# A nanobody interface on a thioredoxin-like domain

A surface that mixes greasy and charged groups poses a chemical problem: a binder must cover the former without leaving the latter stripped of water and unpaired. The surface in this case belonged to a thioredoxin-like fold domain-containing protein from a Planctomycetia bacterium, and the binder was a 124-residue nanobody. All structures and outcomes described here were computed, and none was measured.

Target sequence: MGRDNIKIDVLFLMRKSCTMCQDVLVKLTPYMENKVNIDFQIVDLDDKKSNYDKKNCAITPAIWVNDKMWYAGSVNMNRFEEKINQLINLE

Starting nanobody: QVQLVESGGGLVQAGGSLTLSCVASGRTFYKFDMGWFRQAPGKEREFVAAINSKSGSTNYADSVKGRFTISRDDAKNTVYLQMNSLKPEETAVYYCAAGLRIVNSVSKDLFAYWGQGTQVTVSS

Predicted structure:
Amino acid sequence: MGRDNIKIDVLFLMRKSCTMCQDVLVKLTPYMENKVNIDFQIVDLDDKKSNYDKKNCAITPAIWVNDKMWYAGSVNMNRFEEKINQLINLE
Amino acid sequence: QVQLVESGGGLVQAGGSLTLSCVASGRTFYKFDMGWFRQAPGKEREFVAAINSKSGSTNYADSVKGRFTISRDDAKNTVYLQMNSLKPEETAVYYCAAGLRIVNSVSKDLFAYWGQGTQVTVSS
């Protein structure tokens, strides 16, 4: 079956001074480390050295999934996990 | 949960070299950006080097550029720090750290897992 080839891009935009971002990171890390179908990236919006796509977005925390903004300003981790699991199961 | 264990620390004379190793538990090592930080007595933990999990891109503190090299071996779940031309001010506890694909950060706050540290002492 080719369904294990489905890849979901998840981009987490944060700032290191953002307390809410740290709370999200603590919950995201254990969830994401076991998801083989997810290409997960974390970008610090205050990092001037990188050329990674910051989505022209100033709001943190923000989560983008497959180039669509799912959350900005706040993140419901339980609902995020449900939506990701639904995408994985639709394979 | 990833567990990290550093090794390779010790006493070395100024101008000498030392290689640190950090072995990670688990089957998801390939997903983690790996970094080295250090903490001298009475100082805050500071960034030394990081290596990206996907691209292999490296980032170094300005104070160590050209002297230190970070590398990884995903088959061995290991990250290395080669330290050359060591200076006495580099005496510190060196910590291995892991974070899920932290593409452009050198901040300790973005790394989720940490080792116990290994002491490096550089004598005059």

Residues were numbered sequentially along each chain, without an antibody numbering scheme. Mutations were made only in the nanobody's binding loops (CDRs), and each candidate was compared with its parent, the best design up to that point.

## CDR3 and the target helices

The first candidate carried Asp109→Glu in CDR3. The starting design had no reliable pose, so Asp109 had no assignable contacts. The variant was predicted to associate more readily and became the parent. Glu109 lay against target Gln22, suggesting that the extra methylene let the side chain reach the helix while keeping its charge.

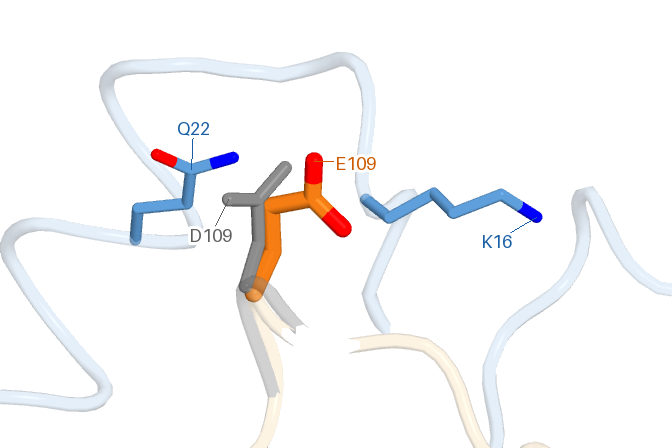
Asp109→Glu near target Lys16 and Gln22, with the old side chain in gray, the new one in orange and target residues in blue. Dashes in these pictures mark polar contacts in a single prediction; the text goes by what most predictions agree on, which may be fewer bonds.

Thr28→Ile/Leu100→Thr/Ile102→Pro altered CDR1 and CDR3. Thr28 had touched target Glu33, Leu100 had nestled among target Thr29, Met32, Glu33 and Phe40, and Ile102 had met target Ile42. Following these mutations, the nanobody was predicted to bind far less tightly. No dependable pose remained. Threonine offers less nonpolar surface than leucine, and proline restricts the backbone, so either could have contributed.

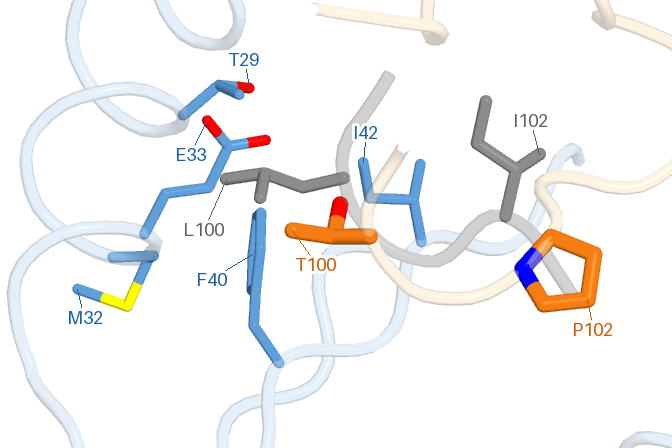
Leu100→Thr and Ile102→Pro with target Thr29, Met32, Glu33, Phe40 and Ile42.

Leu100→Ile/Ile102→Leu/Asn104→Tyr swapped isomers at the same two CDR3 sites and replaced Asn104, which had contacted target Val43, Ser50 and Tyr52 and hydrogen-bonded to the Asp44 backbone. With these installed, the candidate was modelled as a far inferior binder and could not be placed reliably. Altered branching or the loss of the small amide may have spoiled the fit.

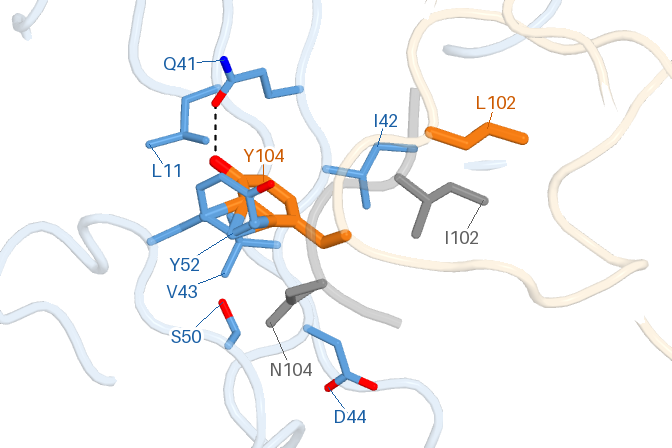
Asn104→Tyr and Ile102→Leu beside target Ile42, Val43, Asp44, Ser50 and Tyr52.

## The rim of the interface

In Tyr30→Leu/Ser105→Ile/Glu109→Val, the old residues had respectively grazed target Val36, grazed target Asp44 and Asp47, and rested on target Gln22. The variant was predicted to associate much less readily than the parent, and its position was uncertain. Aliphatic side chains plausibly suited the polar surroundings of positions 105 and 109 poorly.

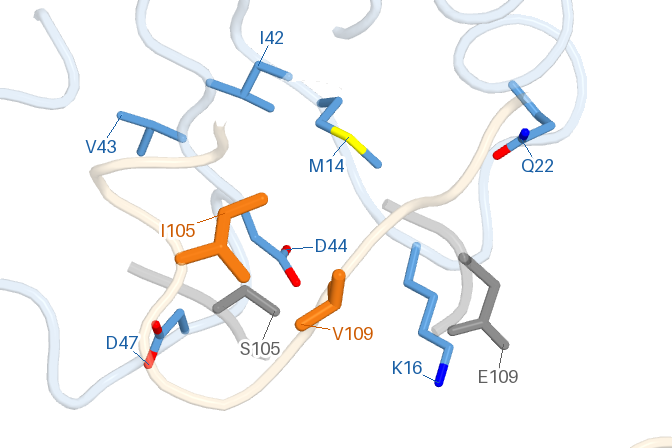
Ser105→Ile and Glu109→Val with target Lys16, Gln22, Asp44 and Asp47.

Thr28→Trp/Leu100→Phe/Glu109→Lys changed the residues facing target Glu33, the Met32/Phe40 patch and Gln22. Much weaker binding was predicted, with no settled pose. The aromatic rings may have been too bulky, and the charge reversal put a cation near target Lys16, but these effects were not separated.

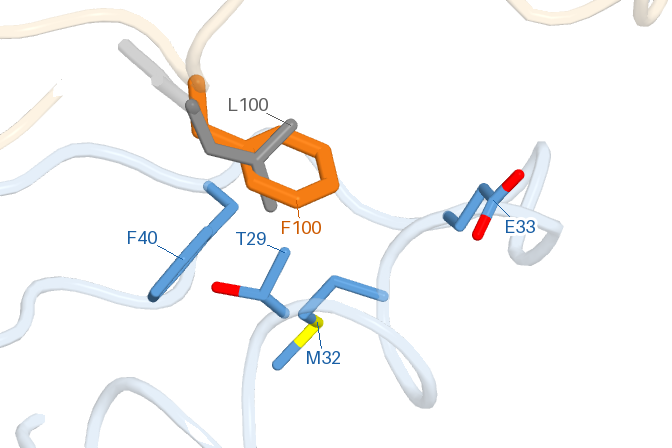
Leu100→Phe among target Thr29, Met32, Glu33 and Phe40.

Thr28→Asn/Glu109→Gln/Tyr113→Gln placed amides at the contacts with target Glu33 and Gln22 and at Tyr113, which had covered target Thr29 and hydrogen-bonded to Glu33. The result was a far poorer binder in the model, without a reliable pose. Glutamine can donate a hydrogen bond, but it probably could not reproduce the reach and flat face of Tyr113.

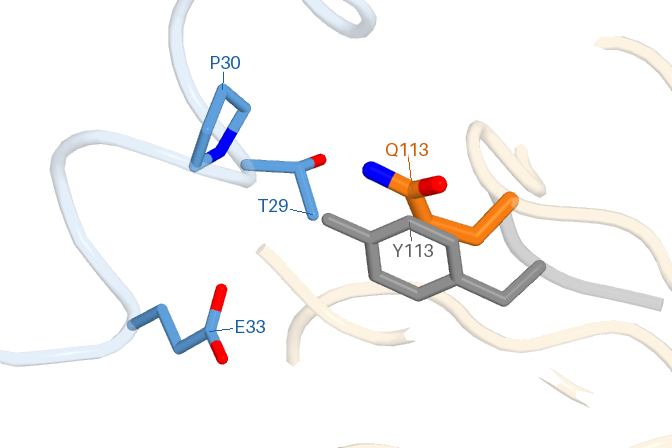
Tyr113→Gln beside target Thr29, Pro30 and Glu33.

## The target strand edge and its surroundings

Thr28→Lys/Lys31→Val/Val103→Trp replaced two CDR1 neighbours of target Glu33, of which Lys31 had also hydrogen-bonded to the target Lys35 backbone. Val103 had paired backbone to backbone with target Ile42, lain against Gln41, Val43 and Tyr52, and hydrogen-bonded to that tyrosine through its main chain. Association was predicted to be far less favorable, and no clear pose emerged. Valine at 31 removed a donor, while tryptophan at 103 may have crowded the backbone pairing.

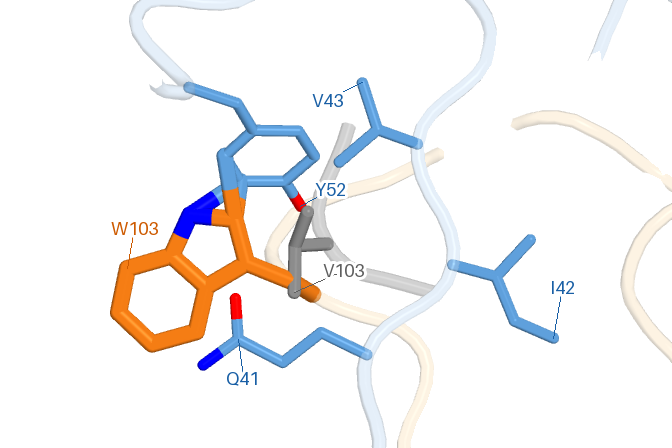
Val103→Trp with target Gln41, Ile42, Val43 and Tyr52.

Leu100→Trp/Leu110→Tyr/Ala112→Glu enlarged CDR3 residues that had contacted the target's Met32/Phe40 patch, Met14 and Thr29, respectively. The nanobody was expected to bind far less tightly, and its placement became unreliable. An oversized ring at 100 or a carboxylate pressed against the helix could have been responsible; the individual effect of Tyr110 was unknown.

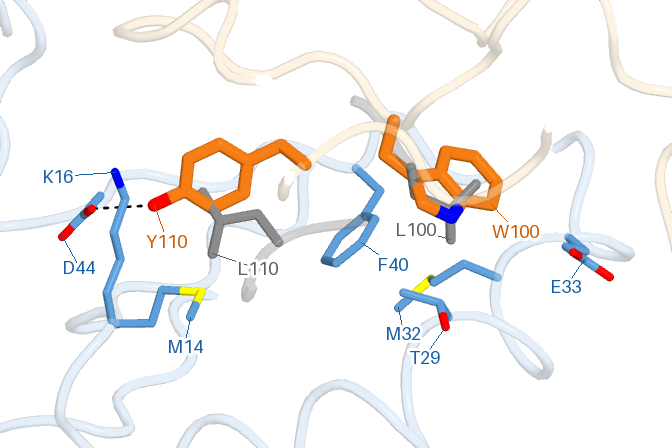
Leu100→Trp and Leu110→Tyr with target Met14, Lys16, Met32, Phe40 and Asp44.

Ile102→Asp/Asn104→Asp/Leu110→Gln changed the residues lying on target Ile42, bonded to the Asp44 backbone and touching Met14. This candidate was computed to be a far inferior binder and lacked a trustworthy pose. It gave up nonpolar contacts and added negative charge near target Asp44 and Asp47, both likely to be costly.

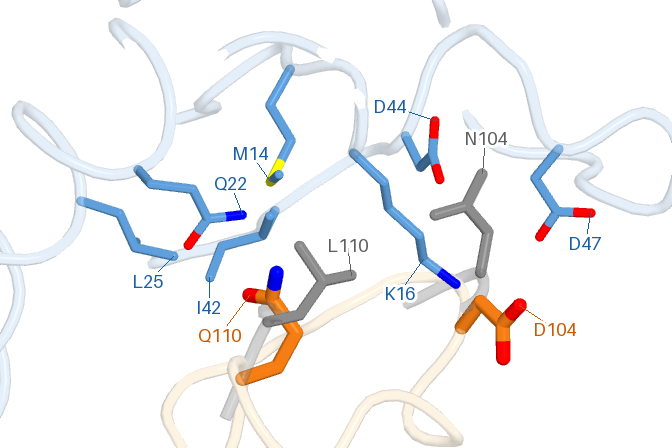
Asn104→Asp and Leu110→Gln near target Met14, Ile42, Asp44 and Asp47.

## CDR1 and CDR3 across the site

Thr28→Glu alone replaced the CDR1 residue resting on target Glu33. The variant was predicted to associate less readily than the parent, with no firm pose. Repulsion between carboxylates was a possible cause. So was a preference for threonine's compact shape, since no substitution here, whatever its charge, appeared in an improved candidate.

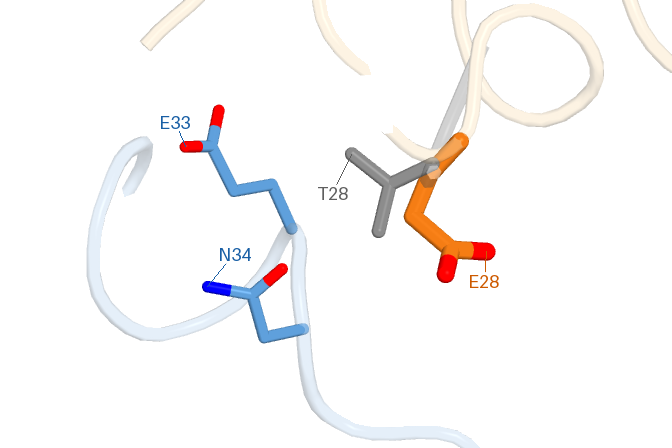
Thr28→Glu beside target Glu33 and Asn34.

Val103→Ile/Ser105→Gly/Glu109→Asp lengthened the residue paired with target Ile42, removed the side chain skimming Asp44 and Asp47, and shortened the acid on Gln22. Weaker binding was predicted, and the pose was again unresolved. The return to Asp109 undid the earlier favorable mutation and may have been enough to explain this.

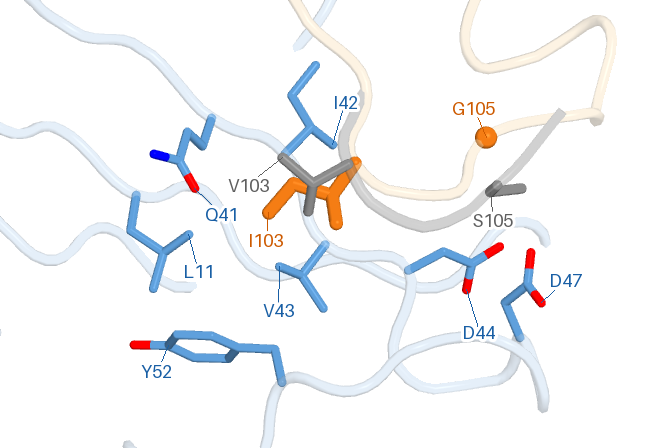
Val103→Ile and Ser105→Gly with target Gln41, Ile42, Val43, Asp44, Asp47 and Tyr52.

Lys31→Arg/Gly99→Thr/Leu110→Tyr came next. Lys31 had met target Glu33 and the Lys35 backbone, Gly99 had made no persistent contact, and Leu110 had touched target Met14. With these installed, the candidate was modelled as a superior binder and became the parent.

Arg31 hydrogen-bonded to the target backbone at Met32, Glu33, Lys35 and Ile38, as suits a guanidinium group able to donate in several directions. Tyr110 kept the contact with target Met14, reached Lys16 and hydrogen-bonded to Asp44, while Thr99 brushed target Leu25 and Ile42. Asn104 also gained a bond to the target Ile42 backbone. The added hydrogen bonds offered a likely explanation, although no single mutation could be credited. Tyr110 had evidently not been incompatible with this site when tried alongside Trp100 and Glu112.

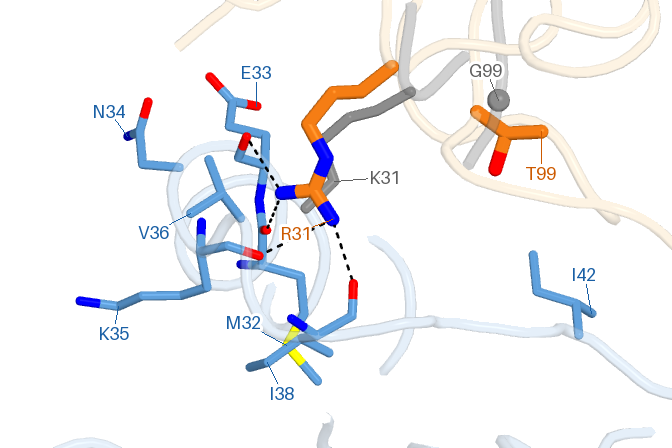
Lys31→Arg and Gly99→Thr with target Met32, Glu33, Lys35, Ile38 and Ile42.

In Phe32→Leu/Ser105→Gly/Phe111→Tyr, Phe32 had lain on target Thr29 and Glu33, the Ser105 backbone had hydrogen-bonded to target Asp47, and Phe111 had grazed target Gln22 and Leu25. The variant was predicted to associate more readily and was carried forward as the parent.

The new residues themselves did little: Leu32 only skimmed its former partners, Gly105 made no lasting contact and Tyr111 brushed target Leu25. Elsewhere, the Arg101 backbone bonded to target Gln41, Ile102 settled on Ile42 and Val103 reached Ser50. Arg31 lost its bond to target Met32, and Asn104 lost its contacts with Ile42 and Val43. CDR3 may have reseated along the strand, but the contacts did not clearly explain the gain.

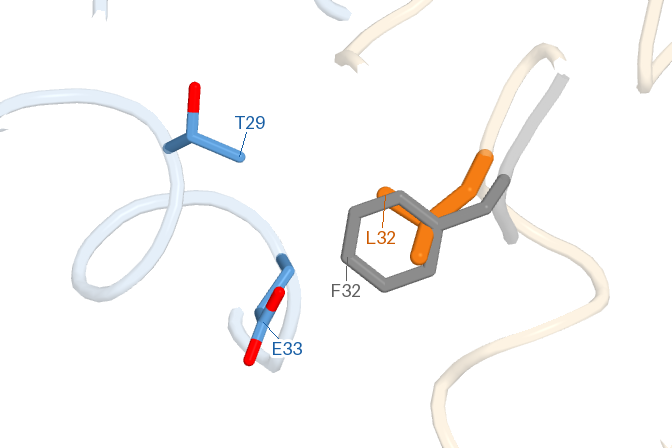
Phe32→Leu beside target Thr29 and Glu33.

## The target's Met32 to Phe40 segment

Arg31→Lys/Glu109→Asp/Tyr111→Phe restored three starting residues. Arg31 had bonded to the target backbone at Glu33, Lys35 and Ile38, Glu109 had by then moved against target Lys16, and Tyr111 had grazed target Leu25. The nanobody was predicted to bind far less tightly. Lys31 no longer reached target Ile38, Asp109 bonded to the target Ser17 backbone instead of lying on Lys16, and Phe111 still grazed Leu25. Arg101 lost its backbone bond to target Gln41 and Ile102 left Ile42, although other strand contacts formed. The shorter side chains at 31 and 109 probably anchored the loops less well.

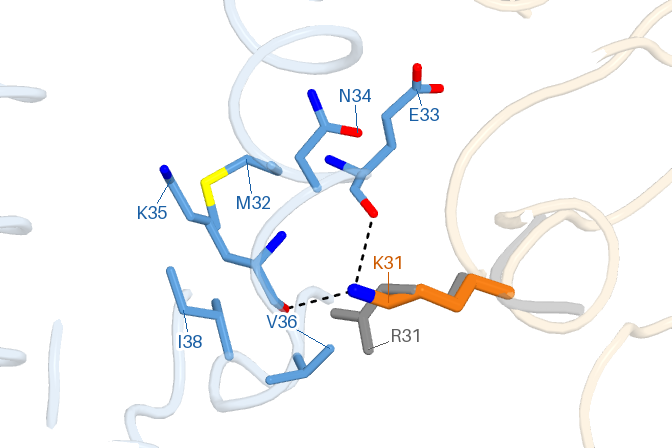
Arg31→Lys with target Glu33, Lys35 and Ile38.

Leu100→Ile alone altered the residue seated among target Thr29, Met32, Glu33 and Phe40. With the isomer installed, the candidate was modelled as a far inferior binder. Ile100 kept the other partners but lost target Met32. Branching nearer the backbone apparently filled this patch less well, implying that shape mattered as well as hydrophobicity. The earlier candidates with Thr, Ile, Phe or Trp here fitted that reading.

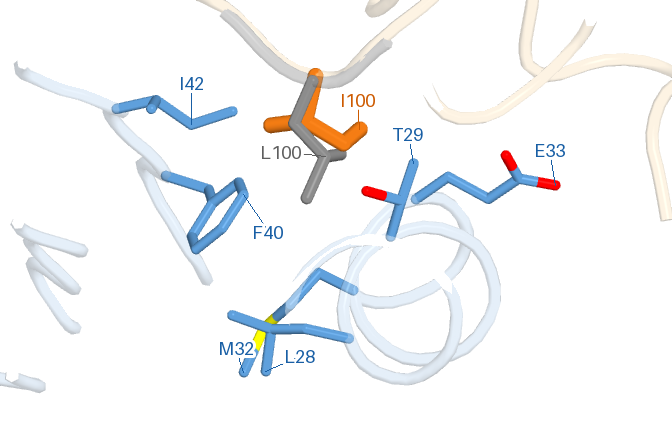
Leu100→Ile among target Thr29, Met32, Glu33 and Phe40.

Arg31→Ile/Leu100→Gly/Tyr110→Leu replaced the donor to the target backbone, the occupant of the Met32/Phe40 patch and the hydrogen-bond partner of target Asp44. The variant was predicted to associate much less readily. Ile31 merely leaned on target Glu33, Gly100 only grazed Thr29, Phe40 and Ile42, and Leu110 touched Met14 and Asp44 without a hydrogen bond. New bonds from Thr28 to target Glu33 and from Arg101 to the target Phe40 backbone apparently could not compensate.

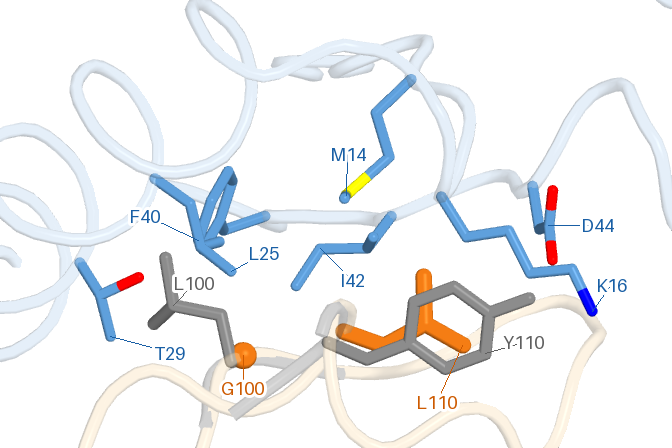
Tyr110→Leu and Leu100→Gly with target Met14, Lys16, Thr29, Phe40, Ile42 and Asp44.

## Requirements of the site

The best design carried Lys31→Arg/Phe32→Leu/Gly99→Thr/Ser105→Gly/Asp109→Glu/Leu110→Tyr/Phe111→Tyr. It was predicted to bind far better than the starting nanobody, although confidence in its interface was only moderate.

Final nanobody: QVQLVESGGGLVQAGGSLTLSCVASGRTFYRLDMGWFRQAPGKEREFVAAINSKSGSTNYADSVKGRFTISRDDAKNTVYLQMNSLKPEETAVYYCAATLRIVNGVSKEYYAYWGQGTQVTVSS

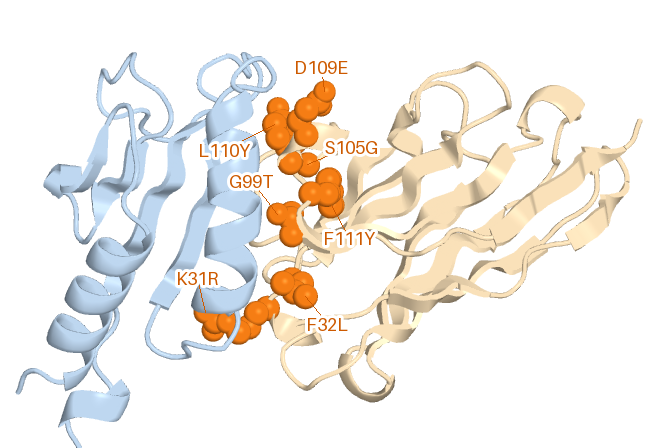
The whole final complex, with the target in pale blue, the nanobody in pale orange and the side chains that differ from the start as orange spheres.

The predictions favored leucine at nanobody position 100, fitted against target Met32 and Phe40, and a long acid, glutamate, at 109 beside target Lys16. These preferences, along with threonine over glutamate at 28, were supported by single mutations.

Less directly, they favored arginine at 31 to bond with the target backbone from Glu33 to Ile38, and tyrosines at 110 and 113 to combine packing with hydrogen bonds to target Asp44 and Glu33. Arg101 and Val103 paired their backbones with target Ile42, with aliphatic Ile102 between them and the Asn104 amide near target Asp47. Lys54 of CDR2 and Arg101 formed salt bridges with target Asp39, although neither was varied.

The predictions disfavored resizing or rebranching Leu100, shortening Glu109 and placing an acid at 28. Acids near target Asp44 and Asp47, and bulky rings or proline along the paired strand, also appeared best avoided, though these were tested only in combination.